User: The target is a pyridoxamine 5'-phosphate oxidase family protein from Actinospicaceae.

Target sequence: MSTSDTKPLAEIAPAQAIDLLASREVGRLVYTRRALPAITPVNYAVREGAVWIWTASTSSLAQAVRGAVVAFEVDEIDREARDGWSVVVLGVAELVVAPYELEQARELGPDPWVSGRREHLVRIPLQVVTGRRIGAAVADPAAAPAAARPGRLGSAAWSGLSEPLAPAGP

Starting nanobody, numbered sequentially: QVQLVESGGGLVQPRGSLRLSCAASGFNIRYFAMSWYRQAPGKEREMVSTIRHNGSVTNYSDSVKGRFTISRDNAKNTVYLHMNSLKPEDTAVYYCNANEGYPIPWGQGTQVTVSS

Advisor: Every binding outcome here, like every structure, comes from prediction rather than measurement.

User: What does R52S in the binder's CDR2 do?

Advisor: Predicted binding is far weaker. R52 forms salt bridges with target E48 and E107 and a hydrogen bond to the Q104 backbone. With serine, the nanobody cannot be placed reliably, probably because a short, neutral side chain cannot serve this acidic patch.

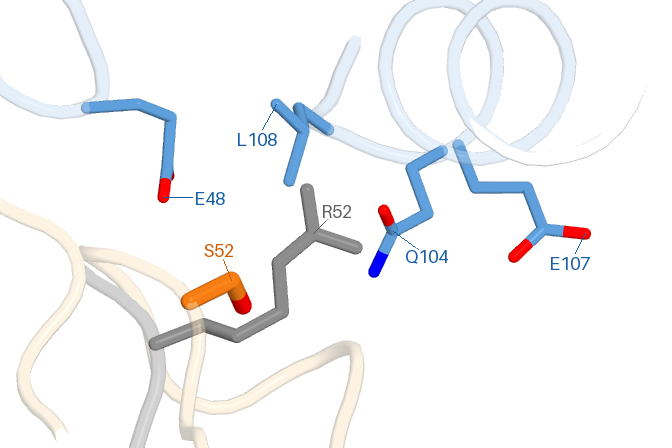
R52S beside target E48, Q104, E107 and L108, with the old side chain gray, the new one orange and target residues blue. These views use one predicted model apiece and draw its polar contacts as dashes; the description keeps to bonds found in a majority of the models.

User: And E100Y in CDR3?

Advisor: It brings a predicted gain and becomes the working design. E100 makes a salt bridge with target R123, whereas Y100 rests against G49, R123 and P125 and hydrogen-bonds to E94 and R123. Binder H53 also gains contact with target L108. This broader fit seems to outweigh losses elsewhere: target E48 loses its A33 contact and R52 salt bridge, and target E107 its hydrogen bond from N54.

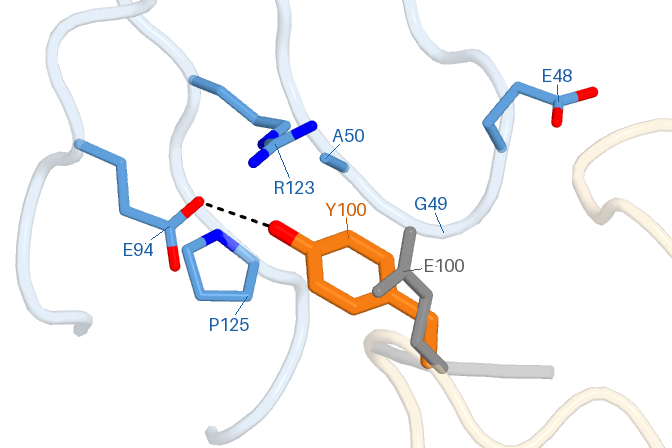
E100Y near target G49, E94, R123 and P125.

User: How about Y31F in CDR1 with R52G?

Advisor: Computed binding goes down sharply. F31 keeps the ring contacts and backbone bonds but lacks the hydrogen bond to target D19. G52 only grazes target E48, giving up Q104 and E107, and the nanobody shifts. Either change could contribute.

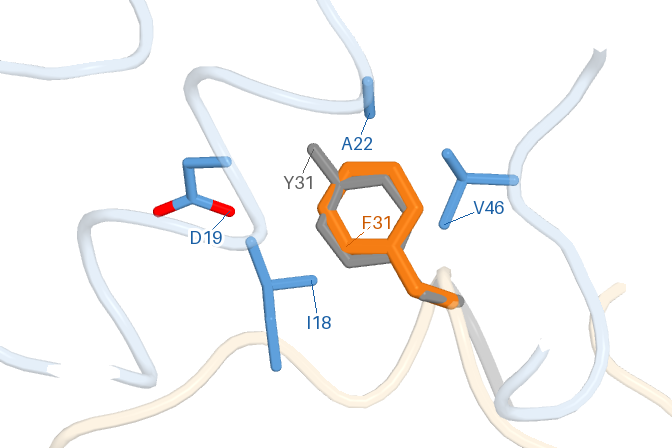
Y31F beside target I18, D19, A22 and V46.

User: What comes of F27V, V57L and N99G, one in each CDR?

Advisor: This variant outperforms the working design in silico, and all three changes carry forward. Position 27 brushes target A15 before and after, L57 newly brushes Q104, and position 99 has no stable contact either way. Binder H53 loses target L108. These contacts do not explain the gain.

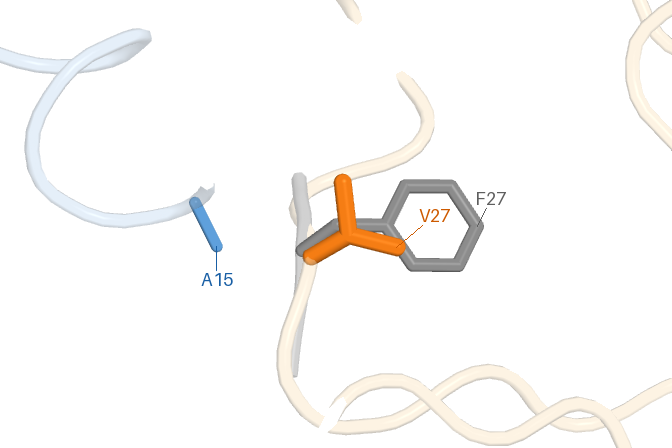
F27V next to target A15.

User: What does H53N do in CDR2?

Advisor: Predicted affinity is lower, so H53 stays. Asparagine keeps the backbone hydrogen bond to target E48 but loses the side-chain bond to it and the contact with R47. Among other rearrangements, binder R52 lets go of the target's Q104 backbone. A ring may cover this surface better.

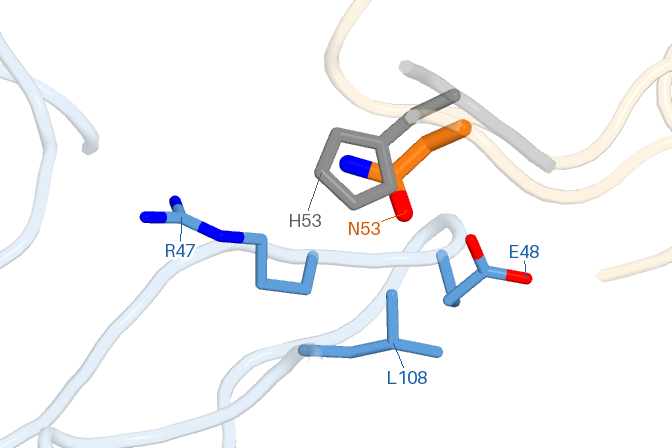
H53N beside target R47, E48 and L108.

User: And Y31V with F32N?

Advisor: The predicted loss is large. Y31 lies against target I18, D19 and A22, hydrogen-bonds to D19 and pairs its backbone with E48 and G49, while F32 covers G49. The variant has no dependable placement, suggesting that one or both rings help seat CDR1.

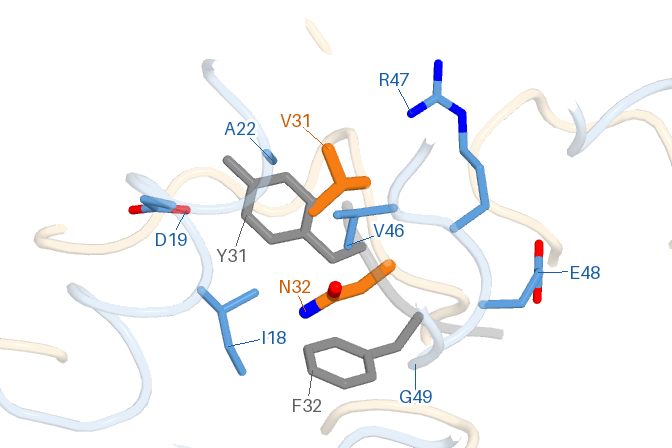
Y31V and F32N near target I18, D19, A22, E48 and G49.

User: What about R52Y with Y100H?

Advisor: The pair underperforms by a wide margin in silico. In the working design, R52 meets target E48 and the Q104 backbone, and Y100 bonds to E94 and R123. The new contacts are uncertain. Tyrosine removes a positive charge and histidine shortens the reach, but their effects cannot be separated.

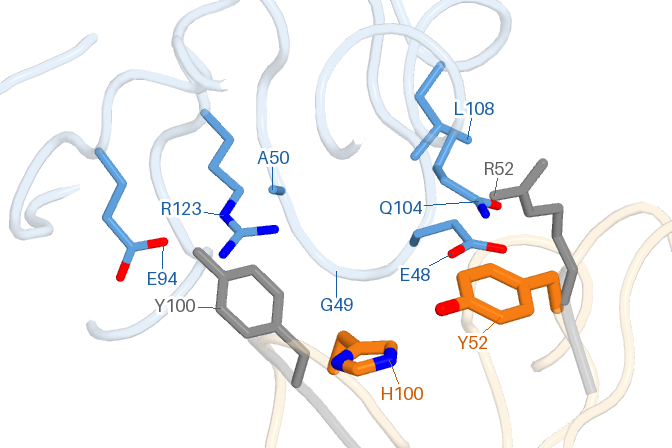
R52Y and Y100H laid onto the earlier design's pose, near target E48, E94, Q104 and R123.

User: How do A33K, Y100L and G101L fare?

Advisor: Predicted affinity is much lower, and no clear binding arrangement emerges. A33 sits at the edge of target E48, and G101 skims G49 and P125 through Q127, so larger side chains may crowd them. Leucine also lacks the hydrogen-bonding hydroxyl of Y100.

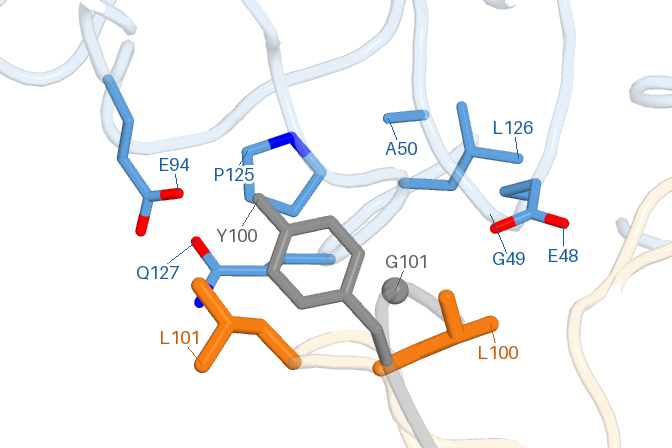
Y100L and G101L laid onto the earlier design's pose, near target G49, E94, P125 and Q127.

User: What happens with G26R and H53Y?

Advisor: Computed binding goes up, and both join the working design. Position 26 in CDR1 still only grazes target A15. Y53 keeps the contacts with target R47 and E48 and its backbone bond, loses histidine's side-chain bond, and reaches L108. Covering that leucine with a larger ring plausibly helps, though neither change is tested alone.

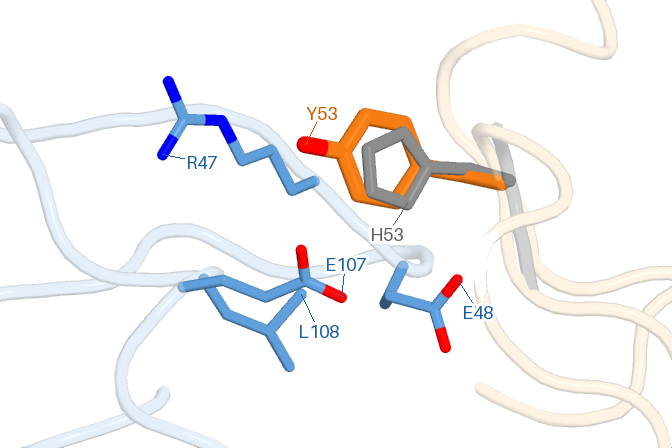
H53Y beside target R47, E48, E107 and L108.

User: And R52K, N54S and Y100N?

Advisor: Together they give a large predicted loss, with no trustworthy placement. Lysine keeps the charge but may not reproduce arginine's bonds to target Q104 and E107. N54 has only marginal contact with E107 to lose, while N100 is probably too short to span target E94 and R123.

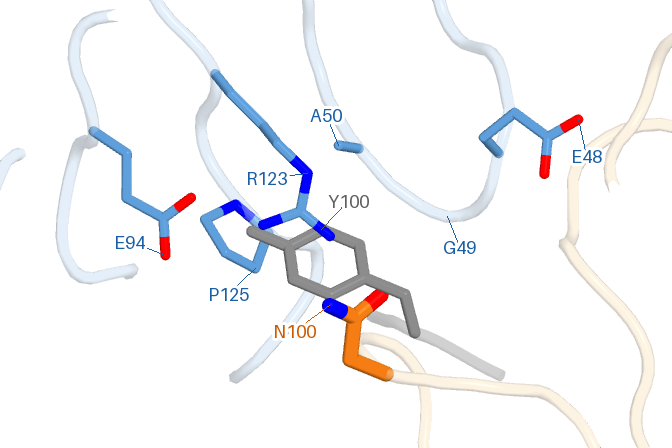
Y100N near target E94, R123 and P125.

User: What does Y100Q do alone?

Advisor: Predicted binding is much weaker. Tyrosine's contacts with target E94, R123 and P125 give way to a backbone hydrogen bond to R123, and the nanobody moves. Polarity alone seems insufficient here; the ring probably supplies surface while holding the hydroxyl in position.

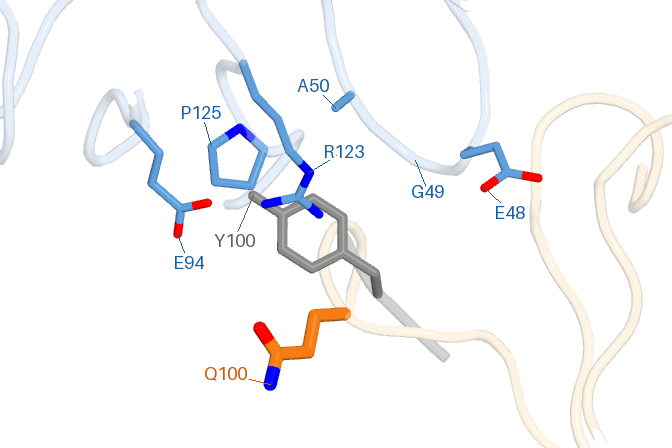
Y100Q near target E94, R123 and P125.

User: How about R26H, Y53K and Y102H?

Advisor: Computed binding falls steeply, and the variant's contacts cannot be assigned. R26 is peripheral, but Y53 covers target R47, E48 and L108, and Y102 in CDR3 rests on target P14 and I18. Lysine may be repelled by R47, and histidine may suit the nonpolar P14 and I18 less well.

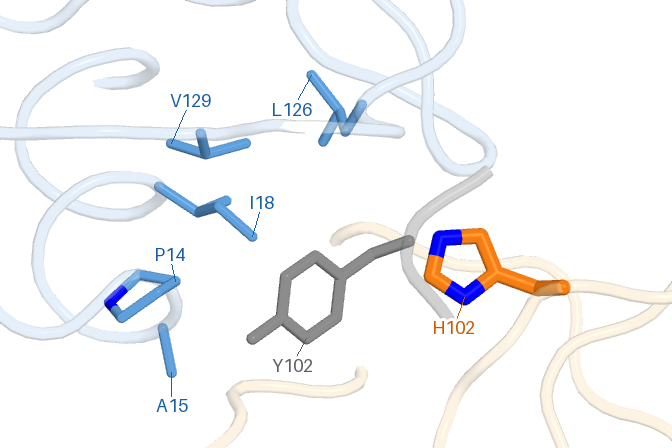
Y102H laid onto the earlier design's pose, near target P14, I18 and V129.

User: What comes of F32Q with R52F?

Advisor: This variant falls far short in silico, with its position on the target unresolved. Glutamine removes the ring over target G49, and phenylalanine cannot make arginine's salt bridge to E107 or its hydrogen bond to Q104. Both may matter.

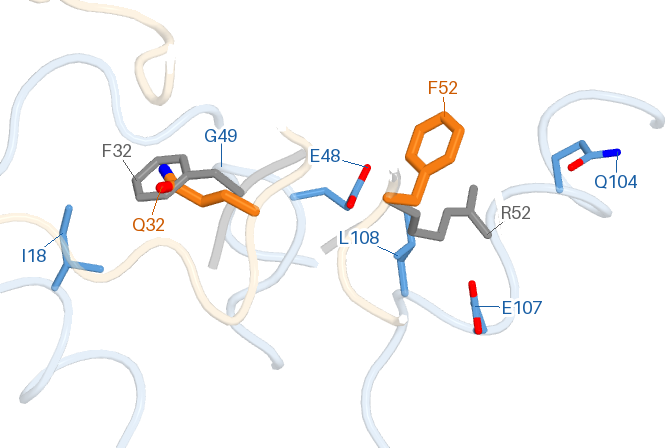
F32Q and R52F laid onto the earlier design's pose, near target G49, Q104 and E107.

User: And F32M, L57M and Y102F?

Advisor: Predicted affinity is far lower, and no reliable complex emerges. Flexible methionine may cover target G49 less well than a flat ring. L57 only skims target Q104, and F102 retains the ring that meets P14 and I18, so the old contacts leave the size of the loss unexplained.

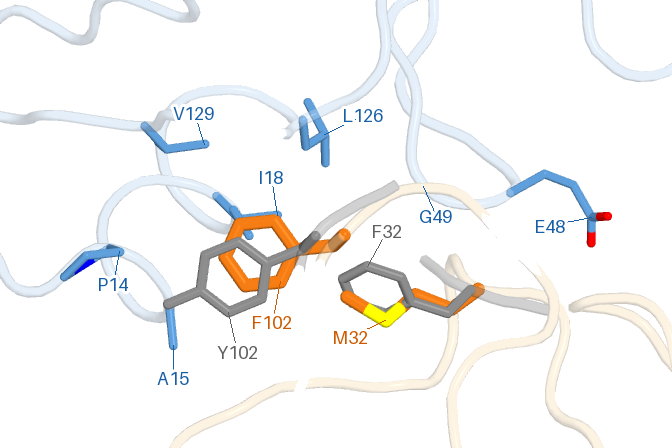
F32M and Y102F laid onto the earlier design's pose, near target P14, I18 and G49.

User: What about R52N, L57F and Y102H?

Advisor: They bring a large predicted loss, leaving the new contacts uncertain. Asparagine removes the charge facing target E107, phenylalanine adds bulk near Q104, and histidine puts a smaller, more polar ring by P14 and I18. Any of these could contribute.

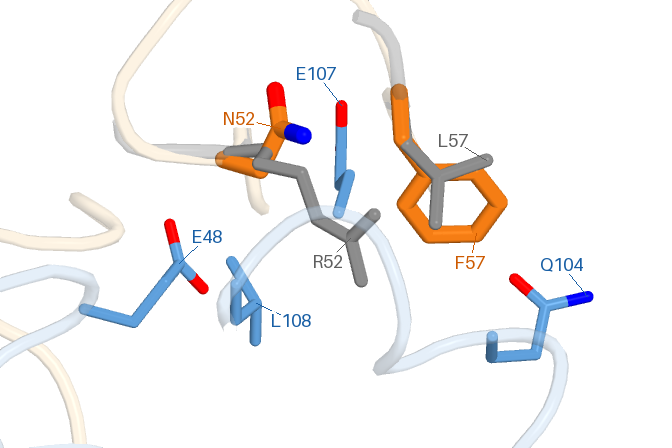
R52N and L57F laid onto the earlier design's pose, near target E48, Q104, E107 and L108.

User: Which design is best overall?

Advisor: The working design with G26R, F27V, H53Y, V57L, N99G and E100Y. Its predicted binding is far stronger than the starting nanobody's, and its interface is modelled with confidence.

Final sequence: QVQLVESGGGLVQPRGSLRLSCAASRVNIRYFAMSWYRQAPGKEREMVSTIRYNGSLTNYSDSVKGRFTISRDNAKNTVYLHMNSLKPEDTAVYYCNAGYGYPIPWGQGTQVTVSS

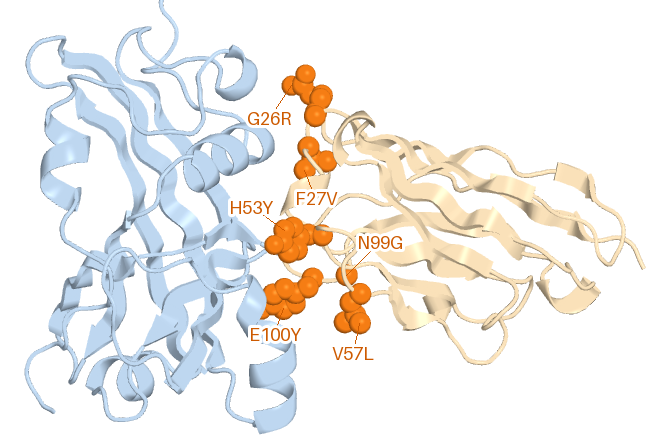
The whole final complex, with the target pale blue, the binder pale orange and side chains that differ from the start as orange spheres.

User: What does this target want from a binder?

Advisor: The predictions favor aromatic side chains around the target's E48 and G49 loop and nearby helices, with a positive charge facing E107. Single changes give the clearest support for three binder positions: arginine at 52, reaching target Q104 and E107; tyrosine at 100, engaging E94, R123 and P125; and a ring at 53, against R47 and E48. In the best design that ring is tyrosine, which also reaches L108.

Binder Y31, F32 and Y102 cover the target's P14 to A22 helix and G49. The predictions favor keeping them, though that evidence comes from combined changes. They disfavor small or neutral residues at 52, asparagine at 53, and glutamate or glutamine at 100. More tentatively, they argue against lysine at 53 and added bulk at 33 or 101.